Designing a minibinder against an Hpt domain

The target is an Hpt domain-containing protein from Alphaproteobacteria.

Target sequence: MSISPRALERMKELIGGDETVLAEILQSFIDEAEPLAEAVLAAARDGRLDLLGRAAHTIKSSARDFGDAEFAELCAAIEFGSKHGALVDAMESSQLIARGCLTLKEELAAYIGRELNGETT

Starting binder: QSIFEAAFEFMKSQKFTPEEYELLDSLVHRLAKRRINKSSKKASGELLDAYKKWKSDFDEYVEDQEELA

Predicted complex (target, then binder):
Amino acid sequence: MSISPRALERMKELIGGDETVLAEILQSFIDEAEPLAEAVLAAARDGRLDLLGRAAHTIKSSARDFGDAEFAELCAAIEFGSKHGALVDAMESSQLIARGCLTLKEELAAYIGRELNGETT
Amino acid sequence: QSIFEAAFEFMKSQKFTPEEYELLDSLVHRLAKRRINKSSKKASGELLDAYKKWKSDFDEYVEDQEELA
């Protein structure tokens, strides 16, 4: 599971090719990733499958946008299971999503440092 | 500010797939949310109004394109 540089280039193209705007969008997720991961873990600890499903939906949308199709599919399955009472282990599911969310954060931060700061010269 | 206008005009100049329309929707929303959160209360209101106008115009444009497909 990993972000797609091709998907990030596509994002840049859709917003008119502005690397500063792309970095701004990526940073938006980076700033929210840890609160989202904690919200997922807290939802499972509190038995709030409604909140777990909502957080999984939000993280799914981000994973899809950044080209991590496998992580997006995991989030979709957990969202579905949360909504329909079909999760085998809500705590394990929450740990998978939280870990993936933080990995996505780290990959986006590395992309900004590697591709947007170093290659514009 | 002008990012909303620029995104809309670029979309009109290109042939987007349904997936690209969805992605642009998401990207503008993320950008608007971030800028609103970092702004003064007055500027936040103006940005929110600008985003809502953009979103309304965008939804209408996409619906029109779907009817042509």

All structures and binding effects here are computed rather than measured, and experiments might show otherwise.

1. With E20->W/R30->L, predicted association with the target is strongly disfavored relative to the starting design. Binder E20 lay against target L14, while R30 packed on target I25, hydrogen-bonded to S62 and formed a salt bridge with D65. The mutant cannot be placed reliably. Leucine can make neither polar bond, a plausible cause, though the bulky tryptophan may also contribute.

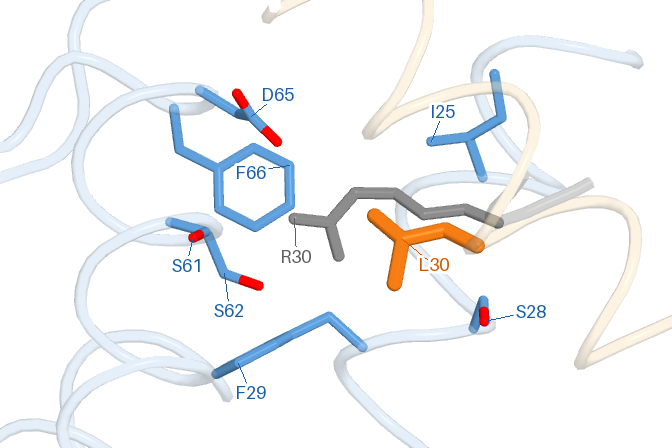
R30->L near target I25, S62 and D65, with the old side chain gray, the new one orange and target residues blue. Only one of the repeated predictions is pictured each time, with dashes for its possible hydrogen bonds; the text follows the consensus of the predictions, so the two can differ.

2. Relative to the starting design, E20->I/L31->F makes the predicted interaction weaker. Binder F31 meets the same target residues as leucine did, V21, E24 and I25, but I20 leaves target L14 and only grazes R10. The binder's first helix gains contact with target I15, while its loop residue F16 loses L14. The fit seems to shift, and either substitution could be responsible.

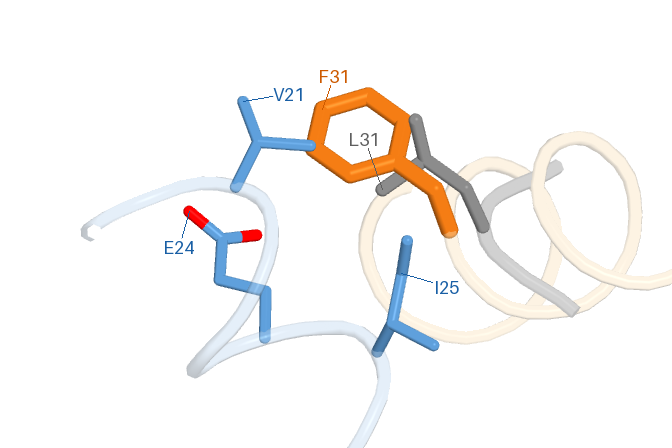
L31->F beside target V21, E24 and I25.

3. L31->G yields a looser binder in the model. The leucine covered target V21, E24 and I25, whereas glycine scarcely reaches I25. A new backbone hydrogen bond between binder R30 and target S28 does not compensate. Lost hydrophobic packing is the likely cost, and glycine may also loosen the binder's second helix.

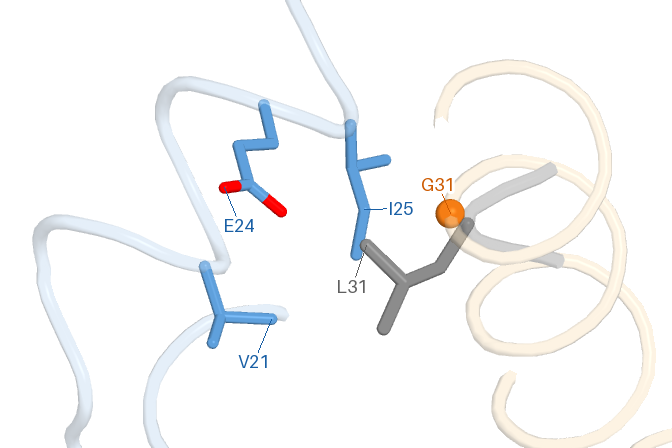
L31->G with target V21, E24 and I25.

4. With L23->S/R34->N in place, the binder is expected to hold the target more loosely. Binder L23 packed against target M11, L14 and D65; serine only brushes L14. Binder R34 ran along target E24, Q27 and S28 and paired with D31; asparagine retains just S28. Both shorter side chains give up coverage, so the loss cannot be assigned to one.

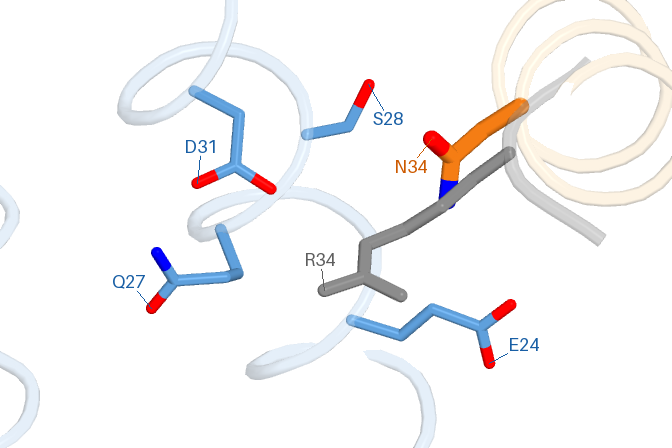
R34->N near target E24, Q27, S28 and D31.

5. E20->D/K53->Q seems to enhance predicted affinity. Binder D20 keeps the contact with target L14 and adds a salt bridge to R10, suggesting that the shorter acid positions its charge better. Position 53, on the binder's third helix, has no steady target contact before or after. The bridge is the more obvious explanation, though it is not tested alone. Both substitutions carry forward.

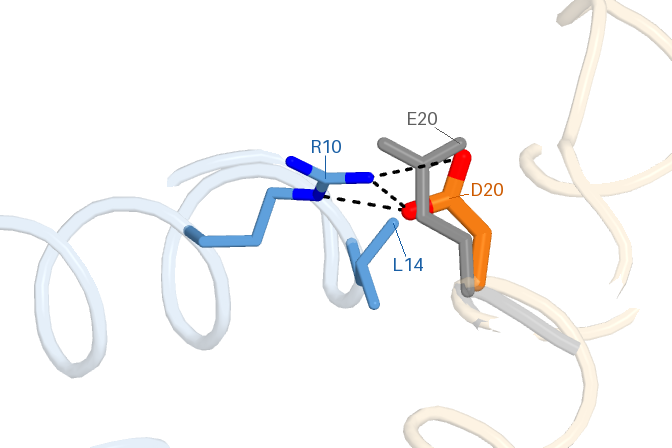
E20->D beside target R10 and L14.

6. For the mutant carrying L27->I/R34->K, modelled association is disfavored relative to the best design so far. Binder I27 adds target L14 and I15 to leucine's M11 and I25, and K34 keeps the D31 salt bridge but loses Q27. Elsewhere, binder F10, D20 and R30 lose packing on target G16, L14 and I25, respectively. Even conservative substitutions can apparently unsettle their neighbors.

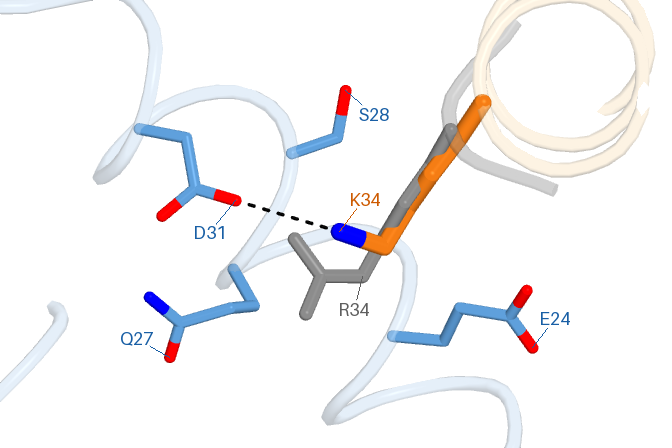
R34->K near target E24, Q27, S28 and D31.

7. Relative to the best design so far, R34->Y makes the computed interaction stronger. Tyrosine gives up the salt bridge to target D31 but still lies along E24, Q27 and S28. Binder F10 trades target E13 for I15, L27 gains L14, and R30 gains a backbone hydrogen bond with S28. A broad, rigid ring probably serves this stretch of helix better than an exposed charge pair. Y34 is kept.

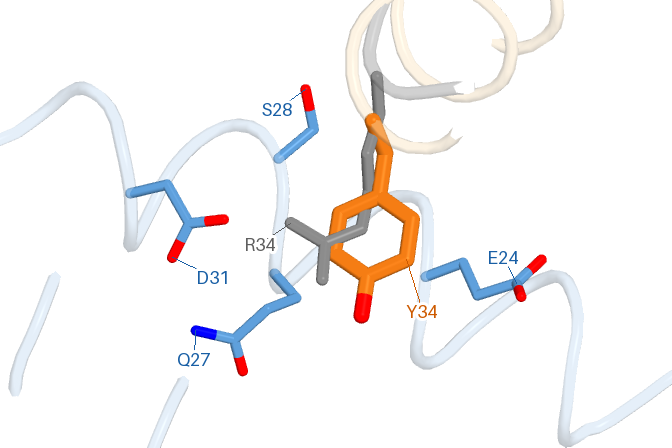
R34->Y against target E24, Q27, S28 and D31.

8. L31->K yields a much looser binder in the prediction. In the best design so far, binder L31 packs on target V21 and E24. Lysine touches only V21 and forms no salt bridge with the nearby glutamate, while binder F10 slips from target I15 toward E13. As with glycine, the inference is that this site needs nonpolar packing.

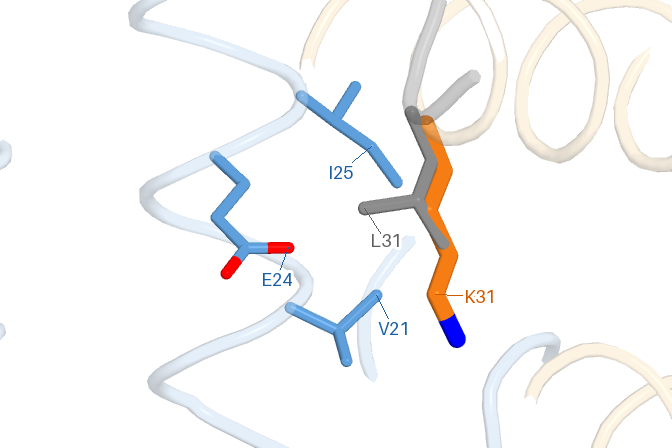
L31->K beside target V21, E24 and I25.

9. With R30->Y/Y34->H, the binder is predicted to bind more loosely. Binder Y30 preserves the contacts with target I25, S28 and S62 and adds packing on F66, but its salt bridge to D65 becomes a neutral hydrogen bond. H34 touches the same target residues as tyrosine, and binder I3 loses target V21. The missing charge, the smaller ring at 34, or both could matter.

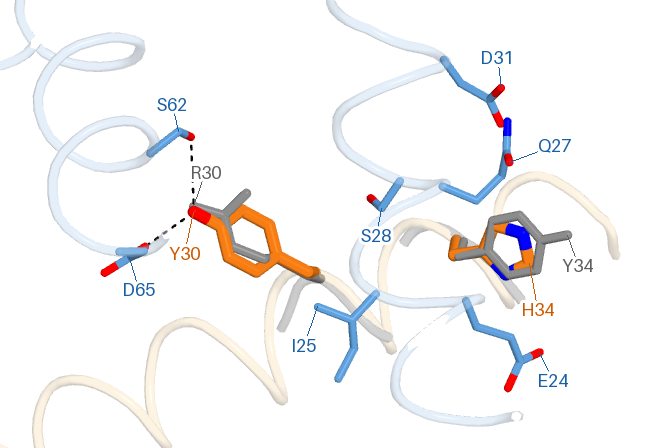
R30->Y/Y34->H with target E24, I25, Q27, S28, S62 and D65.

10. M11->A/R30->Y seems to diminish predicted affinity sharply. Binder Y30 again replaces the salt bridge to target D65 with a hydrogen bond. Binder S26 also loses its bond to D65, and F10 loses target I15. Neither methionine nor alanine at binder position 11 steadily touches the target, so any effect there is presumably indirect, perhaps through the binder's own packing.

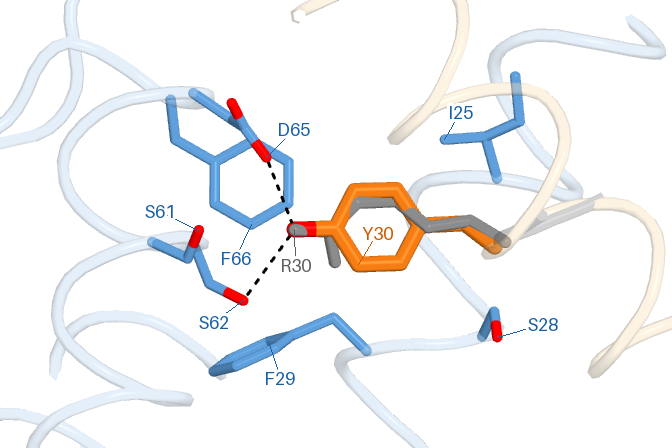
R30->Y among target I25, S28, S62, D65 and F66.

11. For the mutant carrying L23->P/Y34->N, predicted association is heavily disfavored relative to the best design so far. No dependable binding pose emerges. Proline probably distorts the binder's second helix where L23 met target M11, L14 and D65, while asparagine offers far less surface than tyrosine to target E24, Q27 and S28.

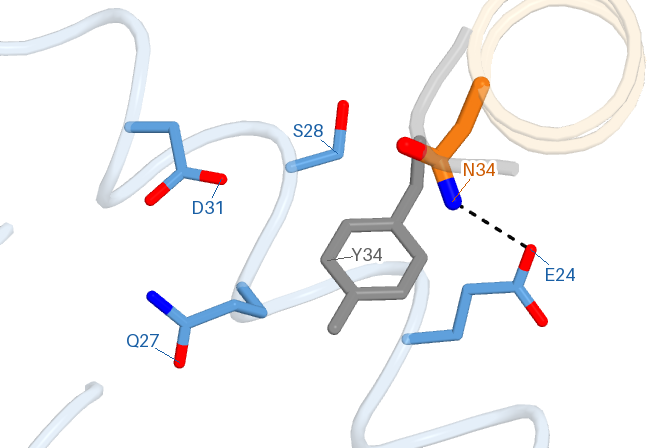
Y34->N near target E24, Q27, S28 and D31.

12. Relative to the best design so far, L23->Y/L27->I makes the modelled interaction much weaker. Binder Y23 keeps leucine's partners, adds target R10, and hydrogen-bonds to the backbone of target A7 and D65. Yet binder I27 loses target L14, I15 and I25, keeping only M11, and binder F10 and D20 also shed packing. The tyrosine may wedge the surfaces apart, although I27 could share the blame.

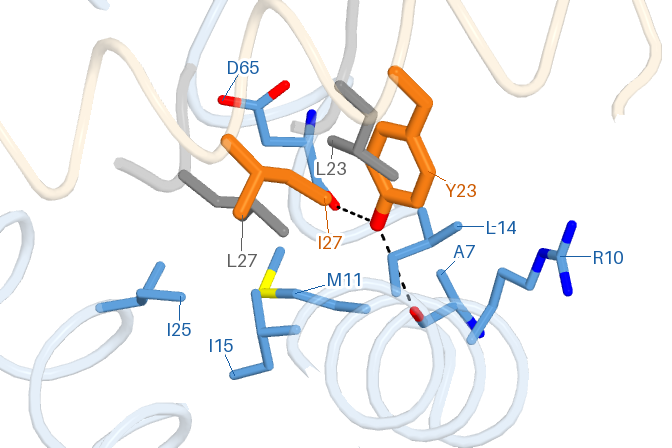
L23->Y/L27->I with target A7, R10, M11, L14, I15, I25 and D65.

13. L27->Y/Y34->R yields a far looser binder in the model. Binder Y27 exchanges target I25 for D65, while binder I3, F10 and L23 lose target V21, I15 and M11, respectively. R34 restores the D31 salt bridge but undoes the favorable substitution of mutant 7. That reversal probably explains part of the drop, with a large, polar-tipped ring crowding the hydrophobic patch perhaps adding to it.

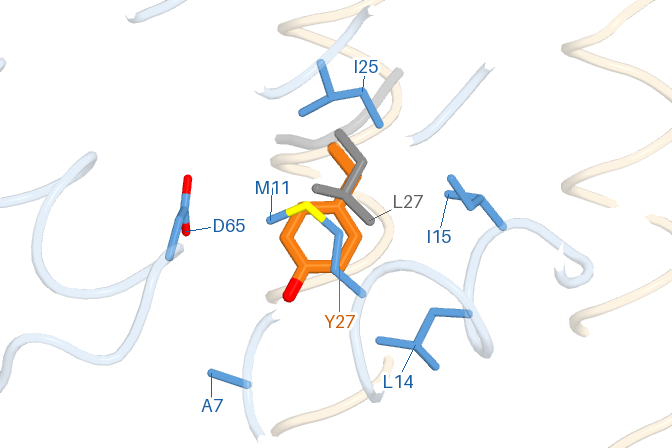
L27->Y among target M11, L14, I15, I25 and D65.

14. With A7->L/N37->R, the binder is expected to bind more tightly. Neither binder position had a steady target contact. L7 now reaches target I15, extending the nonpolar interface, and R37 lightly touches the acidic target residues D31 and E32. Packing and complementary charge may both help, and their shares are unknown. Both substitutions are retained.

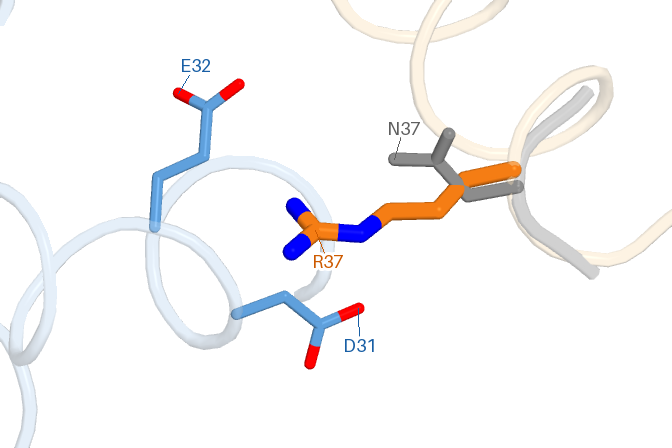
N37->R near target D31 and E32.

15. F16->L/K33->A seems to leave predicted affinity intact. Binder L16 packs on target L14 as phenylalanine did. A33 loses lysine's salt bridge to target E32 and just skims S28, while binder Q14 gains a hydrogen bond to the backbone of target L14. The bridge may be dispensable, or its loss offset. Neither substitution is carried forward.

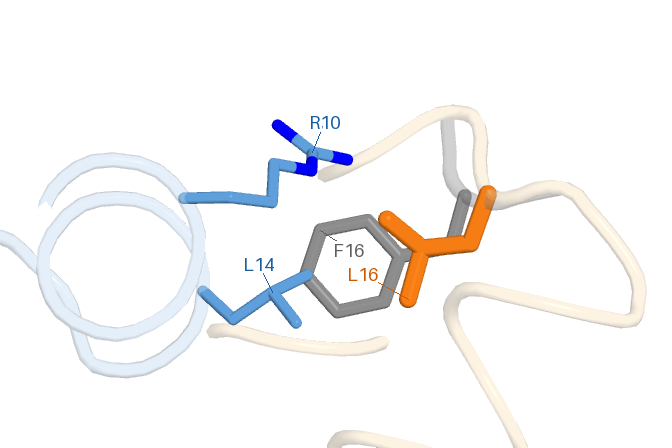
F16->L beside target R10 and L14.

16. For the mutant carrying F10->Y/L27->A, computed association is on par with the best design so far. Binder Y10 keeps target L14, I15 and G16 and adds a hydrogen bond to the backbone of E13. A27 retains target M11 and I25 but loses L14, which binder L24 picks up. These gains may balance the smaller side chain. The pair is not kept.

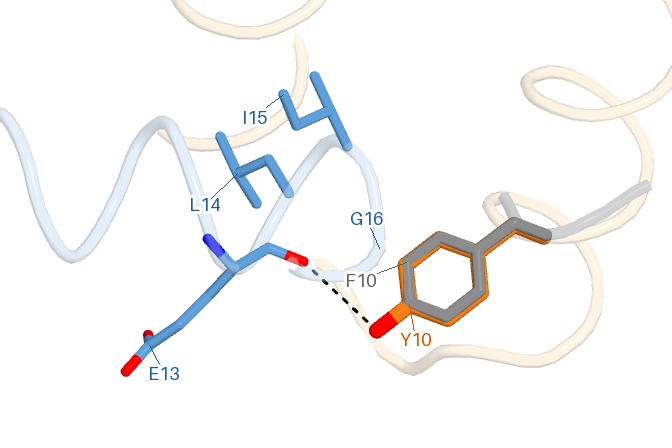
F10->Y with target E13, L14, I15 and G16.

The best design overall is mutant 14, which carries A7->L/E20->D/R34->Y/N37->R/K53->Q. It is predicted to bind far better than the starting design, and its interface is modelled with confidence.

Final binder: QSIFEALFEFMKSQKFTPEDYELLDSLVHRLAKYRIRKSSKKASGELLDAYKQWKSDFDEYVEDQEELA

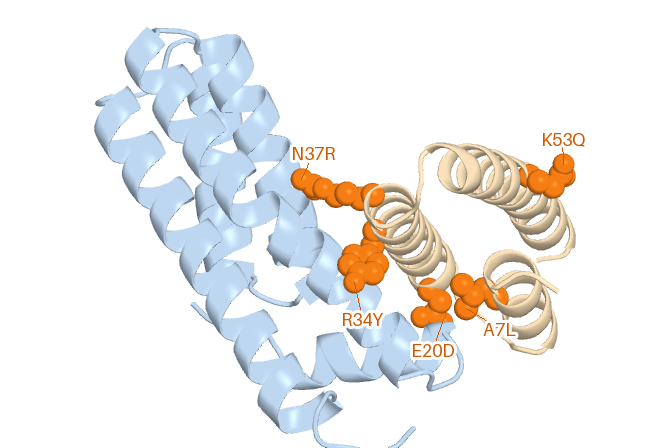
The final complex, with the target pale blue, the binder pale orange and side chains that differ from the start as orange spheres.

The predictions favor a binder that covers the target's hydrophobic patch of M11, L14, I15, V21 and I25 with nonpolar side chains, here I3, L7, F10, F16, L23, L27 and L31. Leucine is preferred over glycine or lysine at 31, and nothing tried improves on it at 23. Binder positions 10, 16 and 27 have some latitude, accepting tyrosine, leucine and alanine, respectively, in the pairs tested.

Around that patch, the models favor arginine at binder position 30, bonding to target S62 and D65 with support from S26; aspartate at 20, facing target R10; and tyrosine at 34, lying along target E24, Q27 and S28. Binder K33, R35 and K38 pair with target E32, E24 and D31, respectively, but such outer salt bridges are not all essential, since one can be traded for a ring with a predicted gain.

The predictions argue against proline or glycine in the binding helix, charge at 31, tyrosine at 23 or 27, and removing the charge at 30, although only the evidence at 31 comes from single substitutions. They also discourage adding contacts at one position at the expense of the packing around it.